Engineer: The target is an Acinetobacter protein containing a regulator of ribonuclease activity B domain: MQNEIDEASTLNTLNRMSNAGLDLTQPRLFDFQLWLPNQGAAIQISQEVFNMGFKASIYQDDEDRSWTCECSKVIIPSFENVIEIERKLHFLAQSYDGYSDGFGTMG

The starting nanobody, numbered sequentially along the chain, is: QVQLQESGGGLVQAGGSLRLSCAASGNISSSYLMGWYRQAPGKEREFVAGIIFDIDAIADSVKGRFTISRDNAKNTVYLQMNSLKPEDTAVYYCAALDILSDEEYWGQGTQVTVSS

Analyst: All structures and binding outcomes here are computed predictions, not measurements.

Engineer: Binder F53 rests against target Q47, binder D56 makes a backbone hydrogen bond with target I58, and binder A59 grazes target Q60 and D62. True or false: F53L+D56E+A59K changes binding very little.

Analyst: False; predicted binding deteriorates. The variant has no reliable placement, so contacts cannot explain why. The starting design remains the parent, the best so far and the base for further replacements.

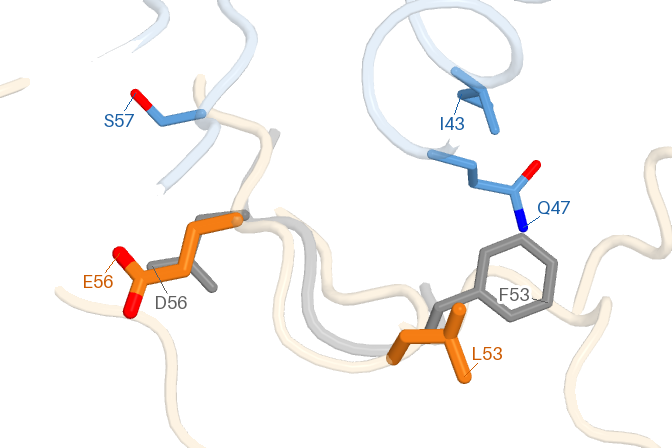
Binder D56E and F53L near target I43, Q47 and S57, with old side chains gray, new ones orange and target residues blue. These views use one predicted model apiece and draw its polar contacts as dashes; the text follows the consensus of the predictions, so the two can differ.

Engineer: Binder L33 brushes target Q39 and I43, F53 meets target Q47, and A57 lies against target I58 and W67. Does L33I+F53Y+A57I leave affinity intact?

Analyst: No, predicted affinity drops, and the binding geometry is uncertain. Isoleucine may crowd the space that alanine fills.

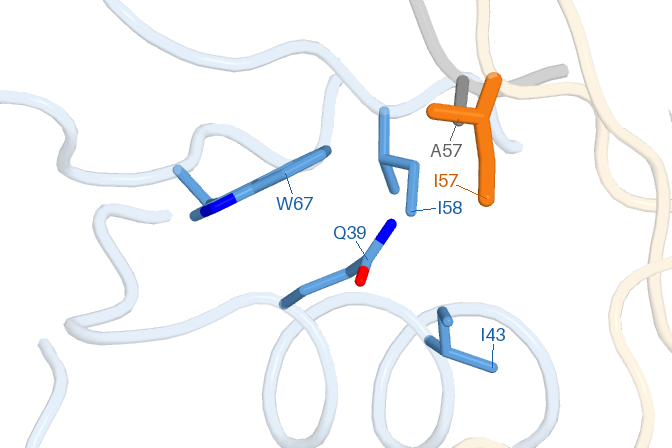
Binder A57I with target Q39, I43, I58 and W67.

Engineer: Binder I58 pairs its backbone with target I58 and Q60 and leans on target Y59. Binder A59 grazes target Q60 and D62, and I99 meets target I43. Rate I58V+A59T+I99F as positive, negative or null for affinity.

Analyst: Negative, by prediction. No dependable complex emerges to show the cause.

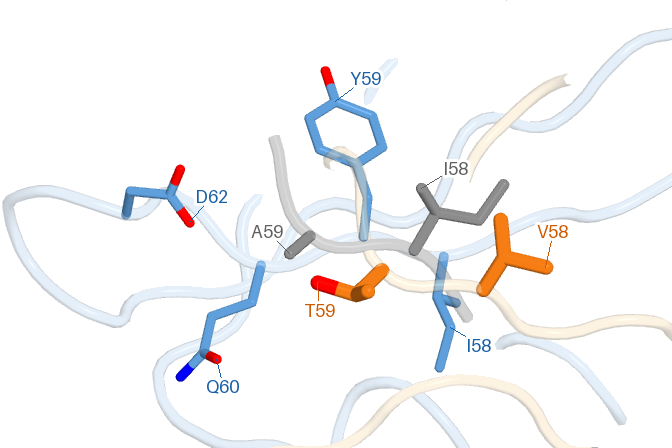
Binder I58V and A59T with target I58, Y59, Q60 and D62.

Engineer: Binder L33 brushes target Q39 and I43, I52 contacts target I43, and D56 bonds to target I58. True or false: L33Y+I52T+D56E makes little difference.

Analyst: False; modelled binding weakens, with no clear placement. Threonine may offer too little nonpolar surface to target I43.

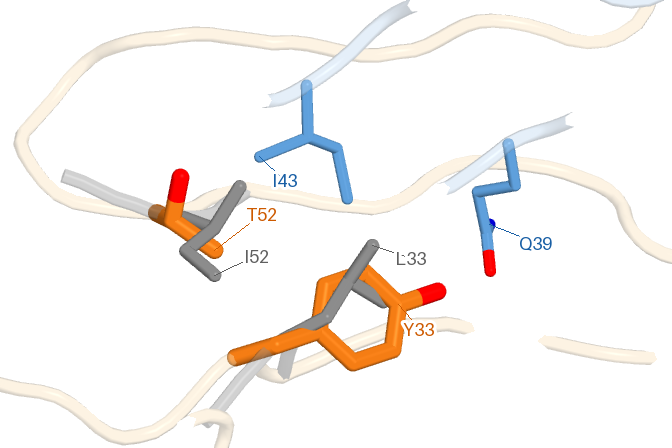
Binder L33Y and I52T, overlaid on the parent's pose, with target Q39 and I43.

Engineer: Does L33F+I58L+I99T preserve affinity? Binder L33 only skims target Q39 and I43, binder I58 lies along target residues 58 to 60, and I99 presses on target I43.

Analyst: Predicted affinity actually increases greatly, making this the parent. Binder F33 now packs against target I43, L58 keeps the backbone bonds and the contact with target Y59, and T99 skims target I43, Q44 and Q47. Binder Y37 gains a hydrogen bond to target Q39 and I52 reaches target Q47, while A57 leaves target W67. The aromatic ring may cover the target helix better, though no replacement can take sole credit.

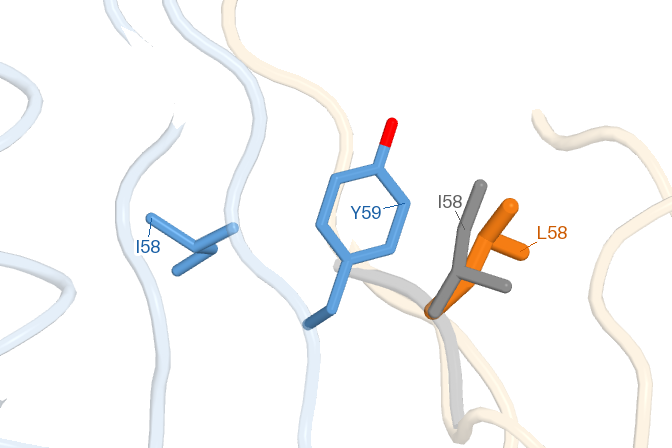
Binder I58L with target I58 and Y59.

Engineer: In this parent, S31 has no steady contact, I52 meets target Q47, and I55 nestles among target S46, Q47, F50 and A56. How do you rate S31L+I52L+I55Q?

Analyst: Strongly negative in the prediction, with no trustworthy pose. Polar glutamine may suit that partly nonpolar patch poorly.

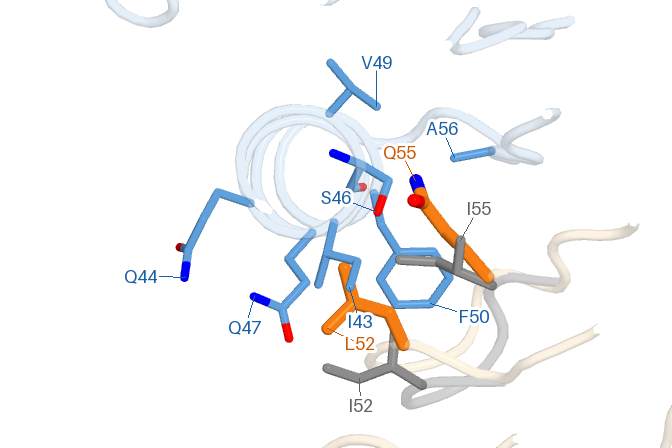
Binder I55Q and I52L, overlaid on the parent's pose, with target S46, Q47, F50 and A56.

Engineer: Binder I55 fills that same patch, and L58 leans on target Y59. True or false: I55V+L58W hardly changes binding.

Analyst: False; computed binding deteriorates. Binder W58 keeps leucine's contacts, but V55 retains only target S46 and A56. Being one carbon smaller, valine probably cannot reach target Q47 and F50 as well.

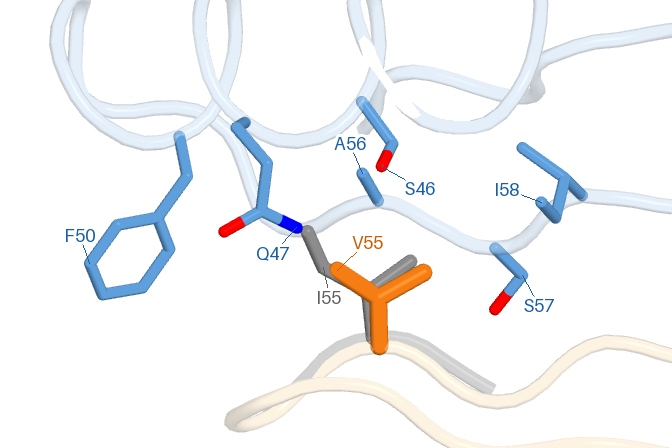
Binder I55V with target S46, Q47, F50 and A56.

Engineer: Binder F33 covers target I43, F53 now rests on target F50, and A59 grazes target Q60 and D62. Does F33G+F53K+A59K leave affinity intact?

Analyst: No, predicted affinity drops sharply. Binder G33 has no steady contact, K53 only brushes target Q47, Y37 loses target Q39, and I52 and I55 lose target Q47. Binder K59 and K63 gain salt bridges to target D62 and E70 respectively, and S61 adds a hydrogen bond to target D62. These polar gains apparently cannot repay the removal of two aromatic rings.

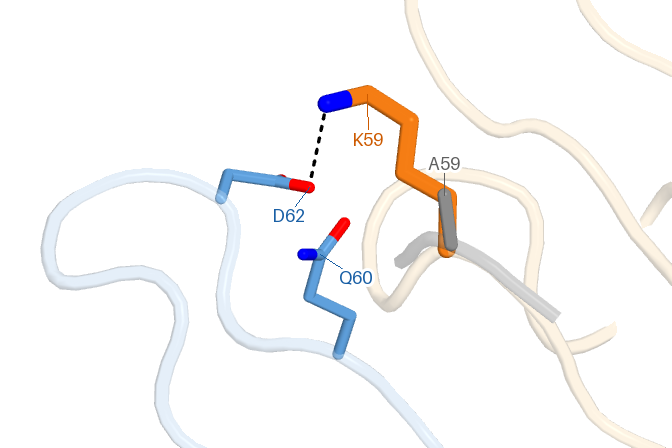
Binder A59K with target Q60 and D62.

Engineer: Binder F33 covers target I43, I55 fills the patch beside target F50, and T99 skims target I43, Q44 and Q47. Rate F33M+I55V+T99V.

Analyst: Strongly negative, as modelled. Binder M33 merely grazes target Q39, V99 grazes target I43, and V55 contacts target S46 and I58. Binder A57 regains target W67 and S61 bonds to target D62, but Y37 and I52 lose target Q39 and Q47. Thinner packing along the helix is a plausible cause.

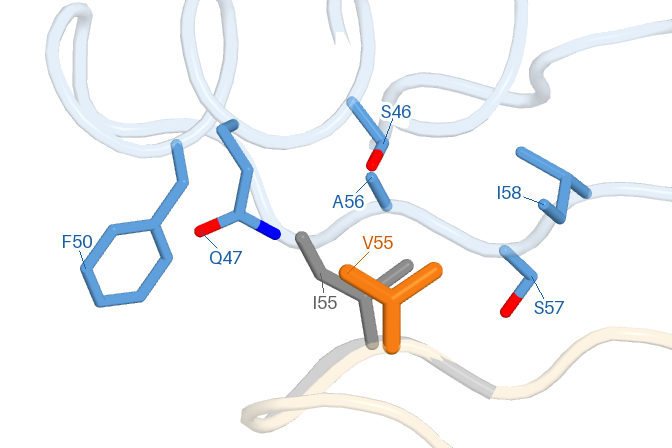
Binder I55V with target S46, Q47, F50 and I58.

Engineer: Binder D54 and I55 both touch target F50, while T99 skims the target helix. True or false: D54Y+I55F+T99G changes binding very little.

Analyst: False; predicted binding deteriorates badly, and the placement is unreliable. Phenylalanine may be too bulky for isoleucine's niche.

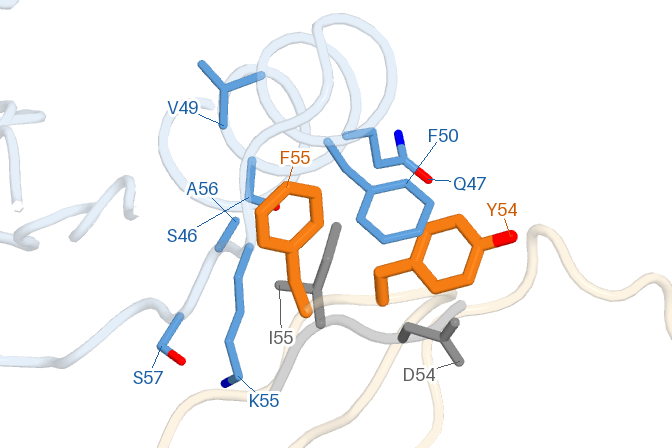
Binder I55F and D54Y, overlaid on the parent's pose, with target S46, Q47, F50 and A56.

Engineer: Binder D56 and L58 pair with the backbone of the target strand, and A57 touches target I58. Does affinity survive D56E+A57P+L58F?

Analyst: No, expected affinity falls steeply, with no convincing pose. Proline constrains the backbone and could distort the pairing on either side.

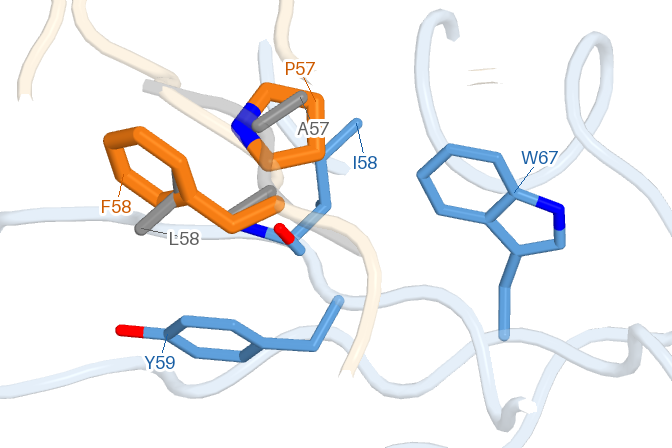
Binder A57P and L58F, overlaid on the parent's pose, with target I58, Y59 and W67.

Engineer: Binder A57 and L58 sit against target I58 and Y59 respectively. Is A57V+L58R positive, negative or null?

Analyst: Strongly negative, by prediction. The geometry is uncertain, but valine may crowd the strand, and charged arginine may replace leucine's packing poorly.

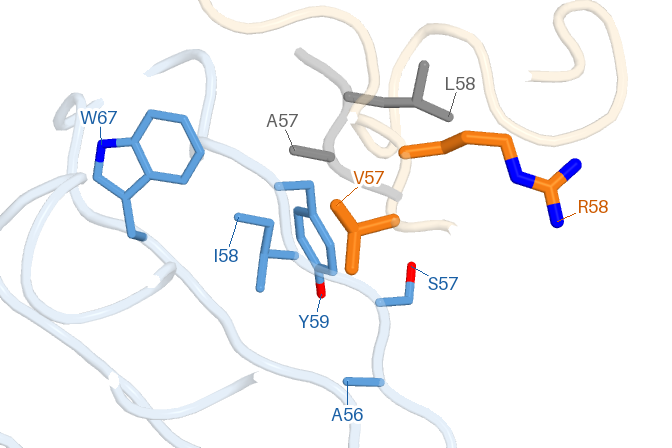
Binder L58R and A57V with target I58, Y59 and W67.

Engineer: Binder I55 sits beside target F50, L58 meets target Y59, and T99 skims the target helix. True or false: I55F+L58I+T99I makes little difference.

Analyst: False; modelled binding is much weaker, without a settled pose. Two replacements restore starting residues, so lost earlier gains could matter as much as bulk at binder position 55.

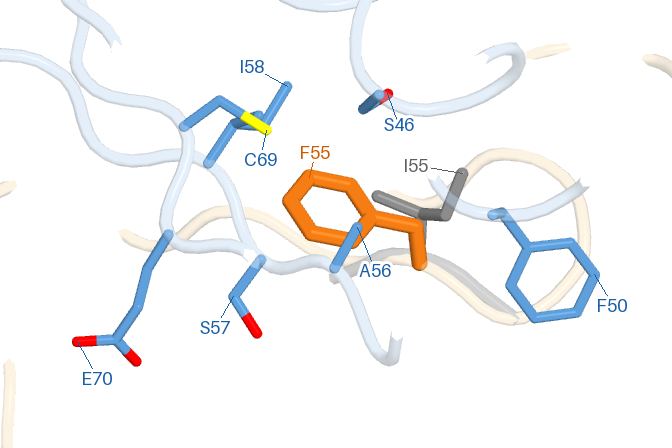
Binder I55F, overlaid on the parent's pose, with target S46, F50, A56 and I58.

Engineer: Binder F33, D54 and L58 contact target I43, F50 and Y59 respectively. Does F33Q+D54R+L58V leave affinity intact?

Analyst: No, computed affinity drops heavily, and no placement is dependable. Glutamine and valine both reduce nonpolar surface, which may contribute.

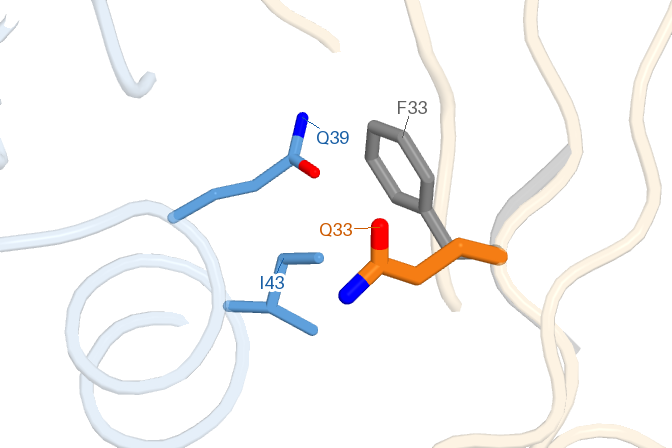
Binder F33Q, overlaid on the parent's pose, with target Q39 and I43.

Engineer: Binder I52 meets target Q47, F53 meets target F50, and A59 grazes target Q60 and D62. Rate I52L+F53I+A59H.

Analyst: Strongly negative in the prediction, with the pose unresolved. Binder positions 52 and 53 stay hydrophobic, so shape may matter, although H59 could equally be responsible.

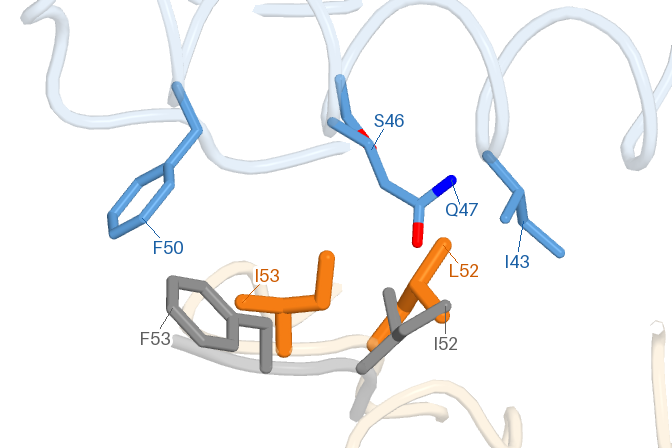
Binder I52L and F53I, overlaid on the parent's pose, with target I43, S46, Q47 and F50.

Engineer: Binder S31 has no steady partner, and F53 rests on target F50. True or false: S31N+F53H changes binding very little.

Analyst: False; predicted binding improves, and this becomes the parent. Binder H53 both packs against target Q47 and hydrogen-bonds to it, while N31 has no lasting contact. Histidine is the likelier contributor, since it keeps a flat ring and adds nitrogens that suit glutamine's amide.

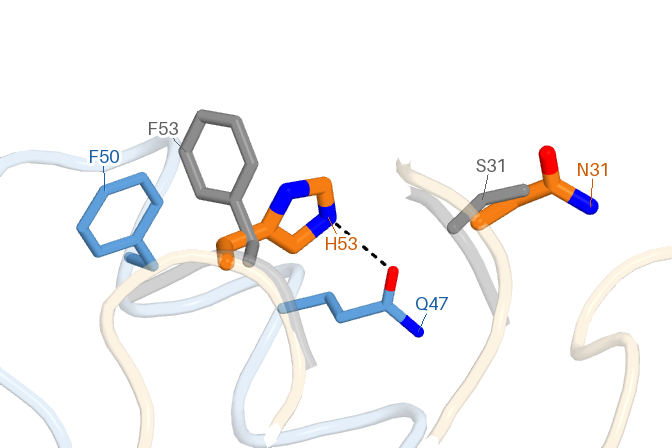
Binder F53H and S31N with target Q47 and F50.

Engineer: Binder D54 touches target F50, D56 pairs with target I58, and D98 has no steady contact. Does D54E+D56L+D98N leave affinity intact?

Analyst: Predicted affinity actually increases, so these replacements are kept. Binder E54 and L56 hold the same contacts and N98 gains none, so contacts do not explain it. Perhaps shedding two negative charges helps against this acidic target, or leucine favors the strand shape.

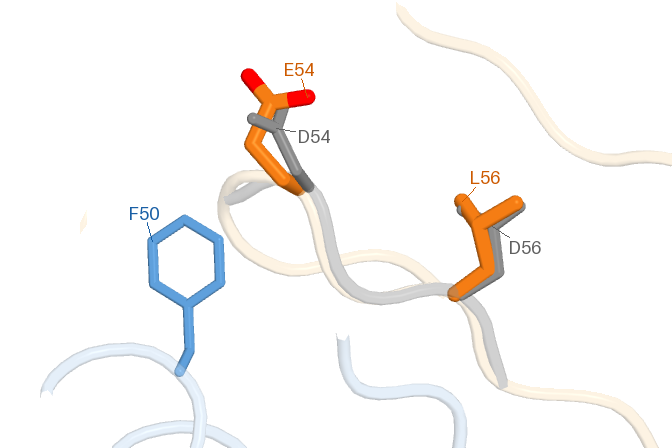
Binder D56L and D54E with target F50.

Engineer: Which design is best overall?

Analyst: This last variant, predicted to bind far better than the start. It carries S31N+L33F+F53H+D54E+D56L+I58L+D98N+I99T: QVQLQESGGGLVQAGGSLRLSCAASGNISSNYFMGWYRQAPGKEREFVAGIIHEILALADSVKGRFTISRDNAKNTVYLQMNSLKPEDTAVYYCAALNTLSDEEYWGQGTQVTVSS

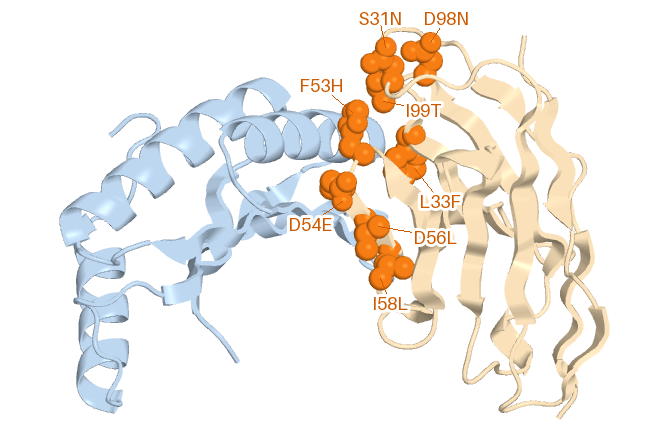
The final complex, with the target pale blue, the binder pale orange and side chains that differ from the start as orange spheres.

Engineer: What does this target want from a binder?

Analyst: The predictions favor pairing with its strand while covering its helix. Binder L56 and L58 in CDR2, with framework D60, make backbone bonds to target I58 and Q60. Leucine at binder 58 suits target Y59, with a small alanine at binder 57. From the framework, F47 rests on target Q60 and W67, E46 forms a salt bridge with target R65, and Y37 bonds to target Q39.

On the helix, they favor binder phenylalanine at 33 over target I43, isoleucine at 52 and a hydrogen-bonding ring at 53 against target Q47, and isoleucine at 55 beside target F50. Binder T99 adds a backbone bond to target Q44.

They disfavor smaller, aromatic or polar residues at binder 55, larger residues or proline at 57, and trading helix packing for salt bridges. Every variant combines replacements, so each preference remains an inference.